User: The target is FtsQ, a cell division protein from Fusobacterium, possibly just one domain of it. The binder is a nanobody, numbered sequentially along its chain.

Target sequence: MIPSQFLNLDIFKIKKINIGENSKILNEELSAVAEKIYDKSIWQIDMKKLKQELSKDIRLESVEISHDKVGELNFKVEEKELLYYAQIGERIYLMDKKGEVFGYFNERDKMSLPLLVSKDGKNVSSLVEVLSNLQEYSFYDSISQIYEVDRNRIDIILIDGTKIFTNTSVDKKKYKVAMALYFEIIKNKKIAYMDLRFQDFIIRYVEDDNGR

Starting nanobody: QVQLQESGGGLVQPGGSLRLSCAASGLTSRRFAMGWFRQAPGKEREFVAMIYWASGRTDYADSVKGRFTISRDNGKNTVYLQMDSLKPEDTAVYYCAAEPIFPGYLDRSEPNYSWGQGTQVTVSS

Backbone model:
Amino acid sequence: MIPSQFLNLDIFKIKKINIGENSKILNEELSAVAEKIYDKSIWQIDMKKLKQELSKDIRLESVEISHDKVGELNFKVEEKELLYYAQIGERIYLMDKKGEVFGYFNERDKMSLPLLVSKDGKNVSSLVEVLSNLQEYSFYDSISQIYEVDRNRIDIILIDGTKIFTNTSVDKKKYKVAMALYFEIIKNKKIAYMDLRFQDFIIRYVEDDNGR
Amino acid sequence: QVQLQESGGGLVQPGGSLRLSCAASGLTSRRFAMGWFRQAPGKEREFVAMIYWASGRTDYADSVKGRFTISRDNGKNTVYLQMDSLKPEDTAVYYCAAEPIFPGYLDRSEPNYSWGQGTQVTVSS
């Protein structure tokens, strides 16, 4: 039991709050929070509740609050990483690698990213799972969009126009082989589609302009 | 902002060879196509060759197939155009171009090329 006079000692008051390098808007918001707790006794602050309130921001991947030195707090936040655009119905969202939506698309800030397309959002997790099999850096850069055609067909469209037909039953090893085949074949031929849904690969080539 | 720096143009005899280079800076992703266009005096700018950066796939204009080869250096964000068996009709200013690739639902406009300054190629006796 600590007397209240002891809790108000200046040595327990917060005199410095360190905020890491984050986006300008996020740092401004964190600074406003910091001003509310500055010069308060560490014993008067519910750190668990403060962390919980900060963690409600859907832009954040994680929040950590620590006090390694008396009178100093450290706010350590990680922002979610934008990896996909997600068109769900008529709206386009910002999406991370886990399939979590955390913002709205802004045409002014448009980036060249893969687009996940879903009519009602019910199949988003399935599409993200398929994308997770293709996360090798070089192949991710080739993906234009992904969408479900029907219950047994998911289409992945590459930026060069190549189509990949797949579903949720295709295992990770087959994607590795498909990616290797893709890069080898495109050295000399143009691929119309690769169908991964069967035991063997089915590959259709685009006919040469001269090969009528 | 994407910036393109061309080099390698010059004067060469018919049947000769030249190699053009284009270095890109300001690209924020690997999701682009990069290549070459050319413009002869009094003519419209025309497509020569293109490479999709992520895949390495190439496309060529019919007039240069078999004589020109586009390639890339993944580590330097640089494309090359090897021009062999040059003809007088290949005389033009050659422009490097880069185009970010957007998904079809987001891309509602004509290609938005970033352009280099151009390098002169002259094929003459």

What is the site like?

Model: It spans target strands carrying Y85, Q87 and L115, loops including K110 to P114, I159, D160 and K190, and helices carrying Y140, D141 and Y182. Every structure and outcome here is computed by a model, not measured in a laboratory.

User: Rank the binder swaps F102→W and L106→Y against the starting design, our template. Which binds more strongly?

Model: The template is predicted to. In its CDR3, F102 lies against the target's K110, M111 and S112, and L106 against the target's Y85 and F105. The variant has no reliable pose. Both swaps add bulk, so crowding is plausible, but neither can be singled out.

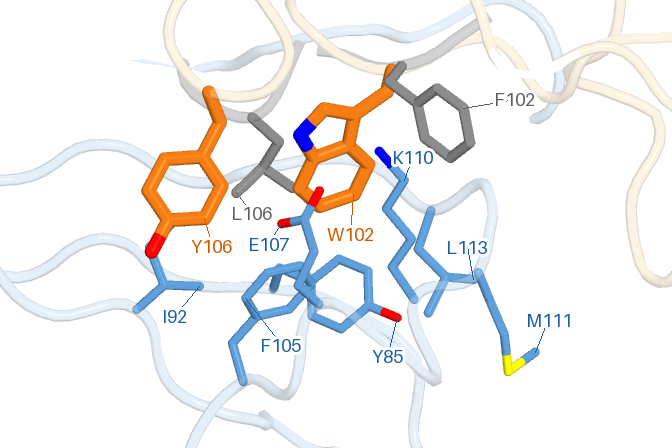
F102→W and L106→Y near target Y85, F105 and M111, with old side chains gray, new ones orange and target residues blue. Each close-up shows one of several predicted models, with close polar atoms joined by dashes; the text counts only contacts that most of the models share.

User: Is a design with R30→G and Y105→W going to bind worse?

Model: Yes, the prediction is worse. Binder R30, in CDR1, forms a salt bridge with target D141, which glycine cannot do. Binder Y105, in CDR3, rests on target Q87, L115, V117 and Q145, where tryptophan would need more room. With no trustworthy pose, either swap could be responsible.

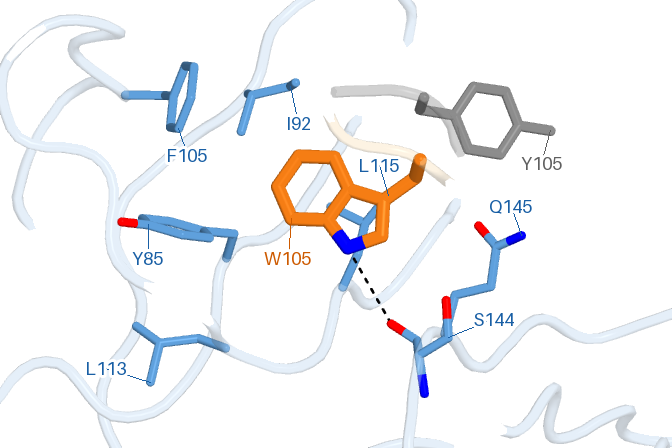
Y105→W near target Y85, L115 and Q145.

User: Do P100→I and F102→Y weaken or strengthen the grip?

Model: They strengthen it greatly in the model, and this design becomes the template. In CDR3, P100 has no stable target contact, while I100 just grazes target S112. Y102 keeps phenylalanine's neighbours, target K110, M111 and S112. Such small contact changes don't explain the gain. Replacing proline may let the loop settle differently, and the added hydroxyl may suit this partly polar patch, but the pair shares the credit.

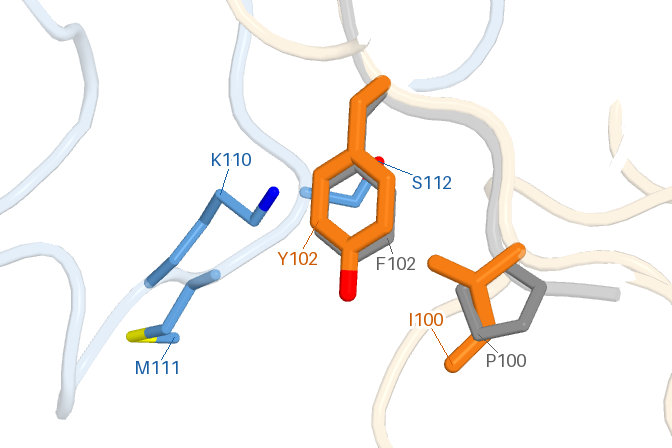
P100→I and F102→Y beside target K110, M111 and S112.

User: With D59→Q and Y105→K, would binding suffer?

Model: No, predicted binding holds about steady, and the template stays. In CDR2, D59's salt bridge with target K190 dwindles to a faint touch from glutamine. K105 gives up tyrosine's hydrogen bond to target Q87 and its contact with L115, but gains a salt bridge and a backbone hydrogen bond with target E90. Binder S55 and R57 also gain hydrogen bonds, so gains may offset losses.

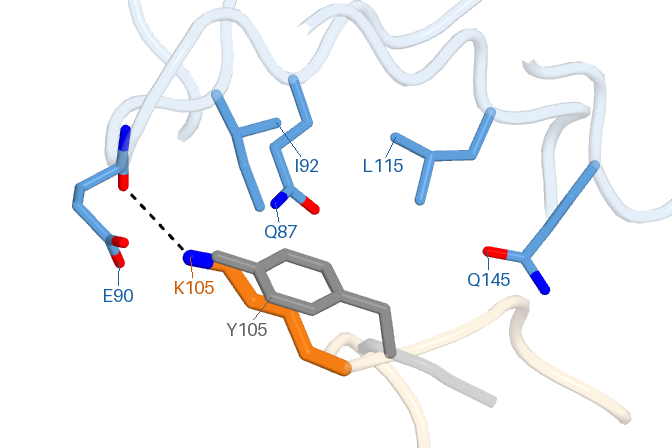
Y105→K among target Q87, E90 and L115.

User: Is S55→E an improvement?

Model: No, it is a large predicted regression. S55, in CDR2, sits against target Y182, whereas glutamate meets target I186 in a shifted pose. Binder Y52 loses target I159 and D160, and binder R57 loses its hydrogen bond to the D160 backbone. A longer, negative side chain probably fits poorly between hydrophobic residues and an aspartate.

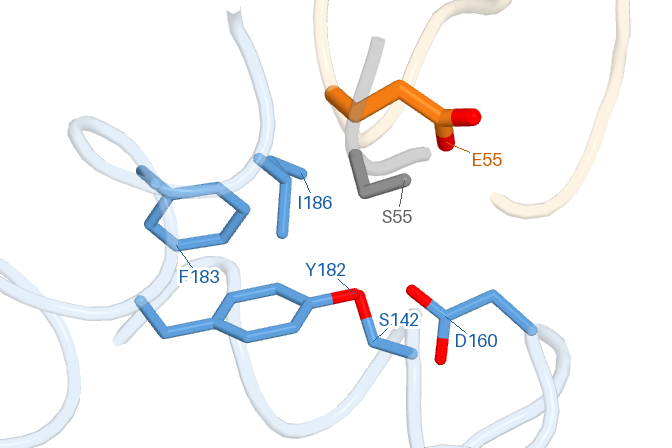
S55→E near target D160, Y182 and I186.

User: How does Y52→M with D59→E rank against the template?

Model: The template is expected to bind more strongly. M52 still lies against target I159 and D160, as the tyrosine does, and E59 keeps the salt bridge to target K190. However, binder R57 loses its hydrogen bond to the D160 backbone, suggesting that swaps which keep their own partners can still disturb a CDR2 neighbour.

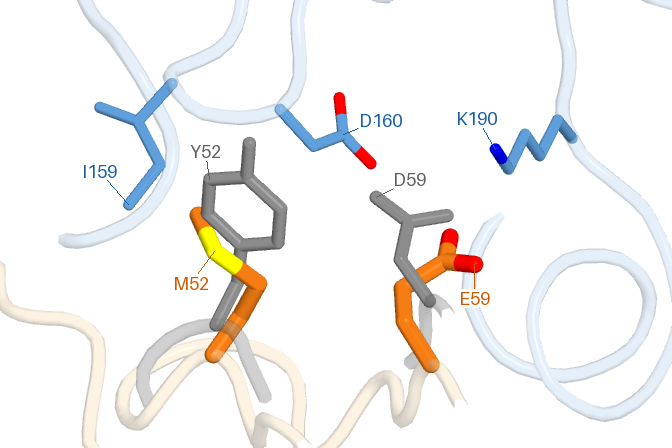
Y52→M and D59→E with target I159, D160 and K190.

User: Will D59→L bind worse?

Model: Yes, far worse by prediction. Leucine cannot form aspartate's salt bridge and only brushes target K190, while binder Y105 loses its packing against target Q87. Glutamine also gave up that bridge without a net loss, so either a polar residue is tolerated better here or the accompanying Y105→K compensated.

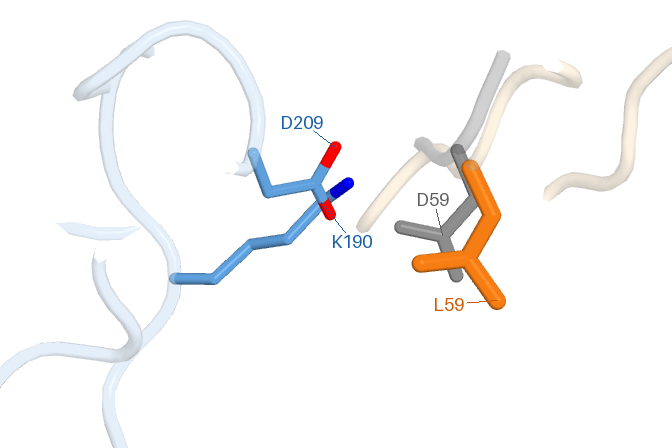
D59→L near target K190 and D209.

User: What does R31→F do to the grip?

Model: It weakens the modelled grip sharply. R31, in CDR1, hydrogen-bonds to the backbone of target S112, L113, Y140, D141 and I143, and to the S112 side chain. Arginine's guanidinium can donate in several directions, which suits a cluster of backbone carbonyls. Phenylalanine's ring cannot, which may be why no dependable pose emerges.

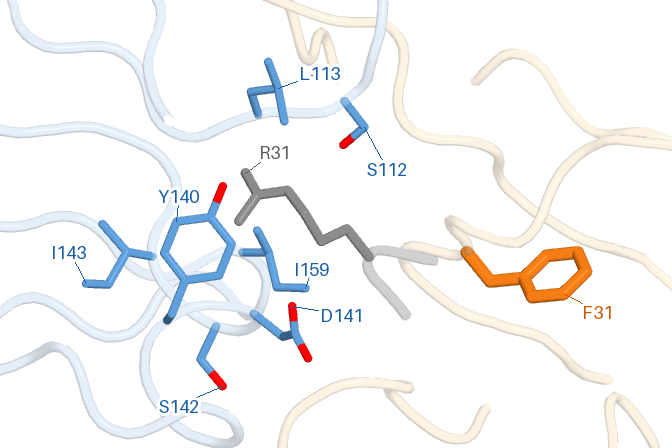
R31→F overlaid on the template's pose, near target S112, Y140 and I143.

User: Would binding suffer with R31→Y and I101→V?

Model: Yes, heavily, according to the prediction, and the pose is unresolved. Tyrosine offers one hydroxyl in place of arginine's network. I101, in CDR3, leans on target I159 and hydrogen-bonds through its backbone to target S112. Valine could keep that bond but has less reach. Its effect can't be separated from the loss of R31.

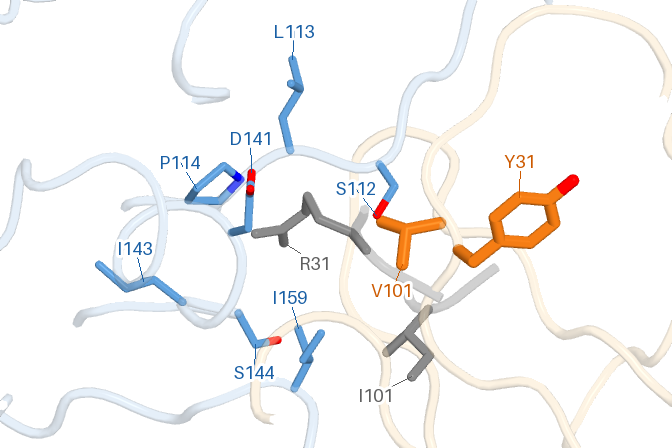
R31→Y and I101→V overlaid on the template's pose, near target S112, D141 and I159.

User: Does Y52→N with P103→I improve binding?

Model: No, the model shows a steep decline and cannot place the binder with confidence. Asparagine offers less surface than Y52 lays against target I159 and D160. P103 rests on target L115, and its ring may also hold CDR3 in shape. Either loss could matter.

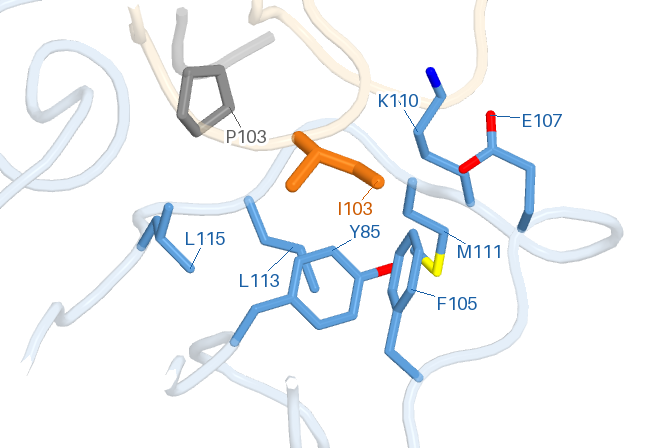
P103→I overlaid on the template's pose, near target M111, L113 and L115.

User: Which binds more strongly, the template or a design with Y52→W and S55→W?

Model: The template, by a wide predicted margin. Y52 already covers target I159 and D160, and little S55 already reaches target Y182. Two tryptophans may overfill this part of CDR2, though there is no credible pose to confirm it.

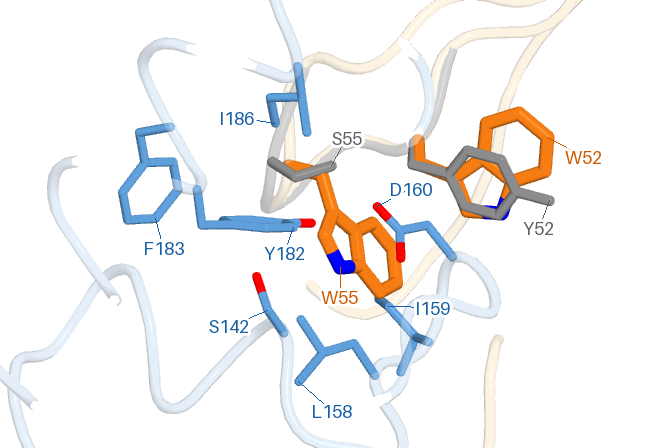
Y52→W and S55→W overlaid on the template's pose, near target I159, D160 and Y182.

User: Is R31→M going to bind worse?

Model: Yes, computed binding is much worse, with no settled pose. Methionine is long and flexible like arginine, but lacks its charge and donors. Packing against target L113 and P114 therefore seems insufficient without the hydrogen bonds.

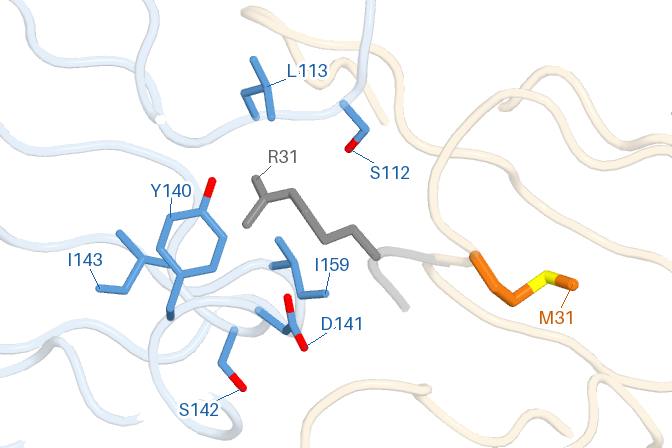
R31→M overlaid on the template's pose, near target S112, L113 and D141.

User: Does R57→E weaken or strengthen the grip?

Model: It is predicted to weaken it greatly. R57, in CDR2, holds target D160 through a salt bridge and a backbone hydrogen bond, and also lies against target K190. Glutamate might suit that lysine, but would probably repel D160 and cannot donate the hydrogen bond. The variant's pose is uncertain.

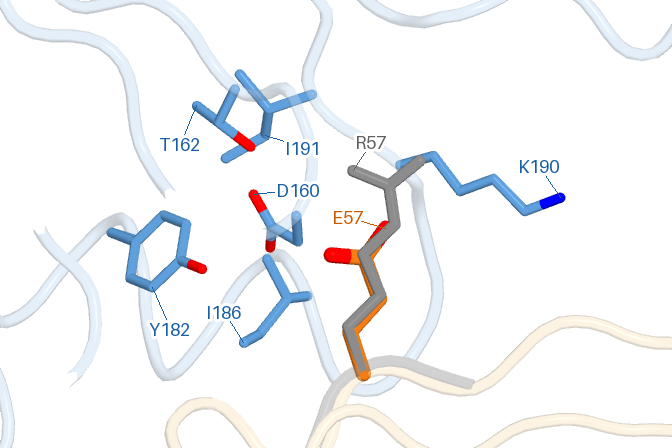
R57→E overlaid on the template's pose, near target D160, T162 and K190.

User: With R31→Y alone, would binding suffer?

Model: Yes, the expected loss is large, again without a reliable pose. So this swap is damaging even without I101→V. A single hydroxyl on a rigid ring apparently cannot bridge the target's S112 loop and Y140 helix as arginine does.

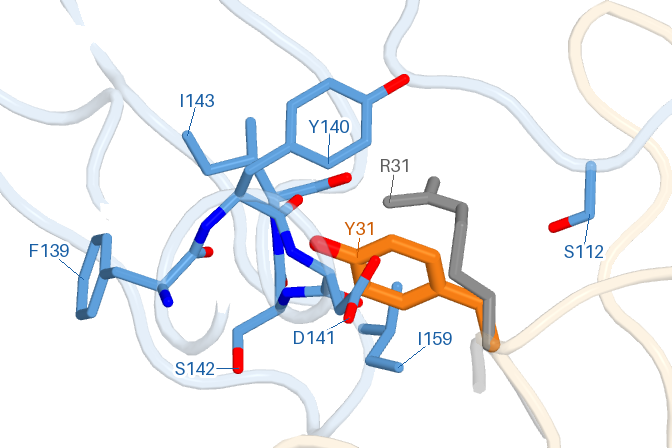
R31→Y overlaid on the template's pose, near target S112, Y140 and D141.

User: Are R31→T and A54→I an improvement?

Model: No, a major regression in the model, with the pose undetermined. Threonine is polar but probably too short to reach R31's backbone partners. A54, in CDR2, sits against target D141, where isoleucine could crowd. Losing R31 may be enough, so this says little about position 54.

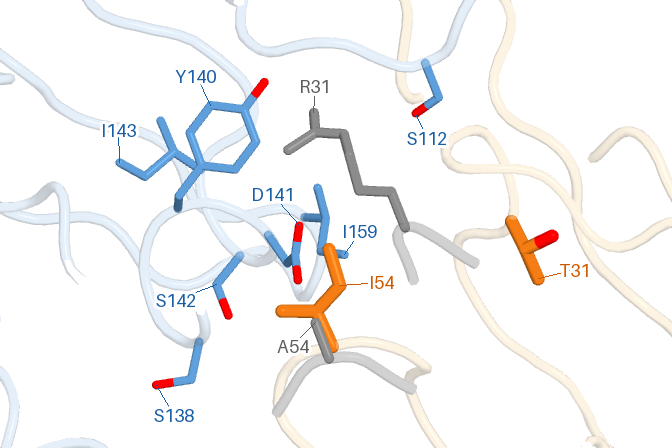
R31→T and A54→I overlaid on the template's pose, near target S112, D141 and I143.

User: Rank I101→Q with Y105→V against the template.

Model: The template is far ahead in predicted binding. Glutamine puts a polar group where I101 meets the hydrophobic target I159. Valine cannot make Y105's hydrogen bond to target Q87 and may fall short of L115. Lacking a firm pose, the model cannot divide the blame.

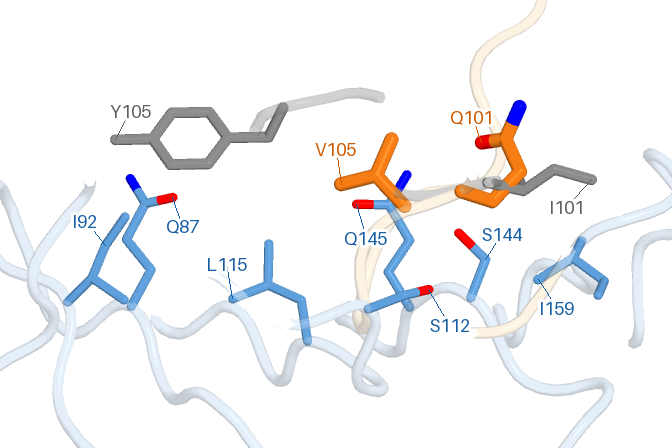
I101→Q and Y105→V overlaid on the template's pose, near target Q87, L115 and I159.

User: Will A33→R bind worse?

Model: No, it is predicted to bind better, and this design becomes the template. Neither alanine nor arginine at this CDR1 position keeps a consistent contact with the target, so contacts don't explain the gain. An effect on loop shape or overall charge is possible.

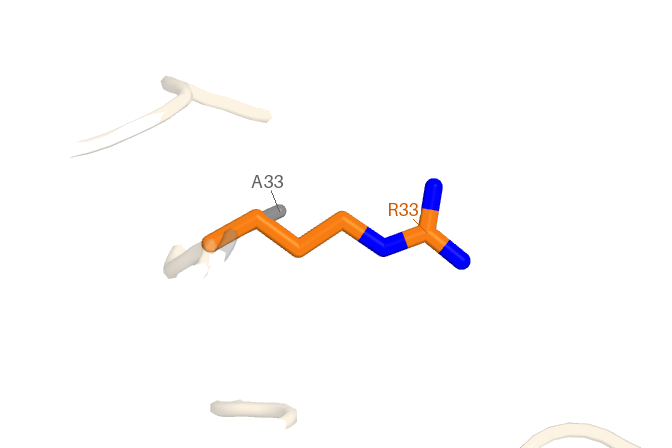
A33→R, with no target residue close enough to draw.

User: On this template, does R31→Y weaken or strengthen the grip?

Model: It weakens the predicted grip severely, leaving no convincing pose. R31 still makes the same hydrogen bonds to the target backbone, and the new arginine at binder position 33 apparently cannot stand in for it.

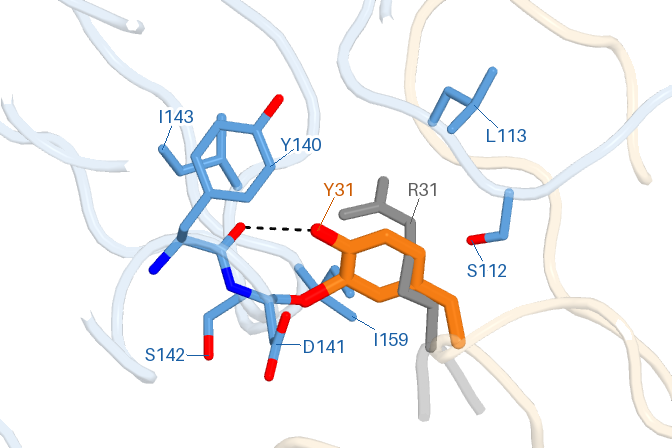
R31→Y near target S112, Y140 and I143.

User: Which design is best overall?

Model: The one carrying A33→R, P100→I and F102→Y. It is predicted to bind far better than the start, with moderate confidence in its interface.

Its sequence: QVQLQESGGGLVQPGGSLRLSCAASGLTSRRFRMGWFRQAPGKEREFVAMIYWASGRTDYADSVKGRFTISRDNGKNTVYLQMDSLKPEDTAVYYCAAEIIYPGYLDRSEPNYSWGQGTQVTVSS

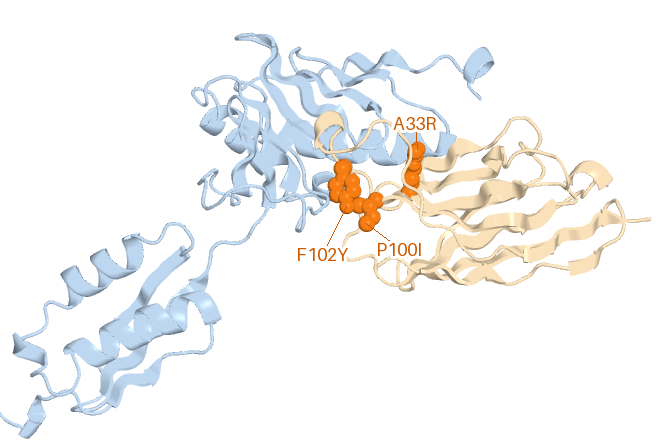
The final complex, with the target pale blue, the binder pale orange and the side chains changed from the start as orange spheres.

User: What does this target want from a binder?

Model: Most clearly, the predictions favor arginine at binder position 31, donating hydrogen bonds to the target backbone around S112 and Y140. In CDR2 they favor arginine at 57 for target D160, aspartate at 59 for target K190, and a small residue at 55 beside target Y182.

They also favor I100 with Y102 along the target's K110 to S112 loop, and R33 for reasons that remain unclear. The evidence is weaker for keeping binder R30 by target D141, Y52 and I101 against target I159, and P103, Y105 and L106 on the target strands, since these changed only in pairs.

They disfavor aromatic or hydrophobic replacements for R31, glutamate at 55 or 57, leucine at 59, and paired bulky swaps at 52 and 55 or 102 and 106.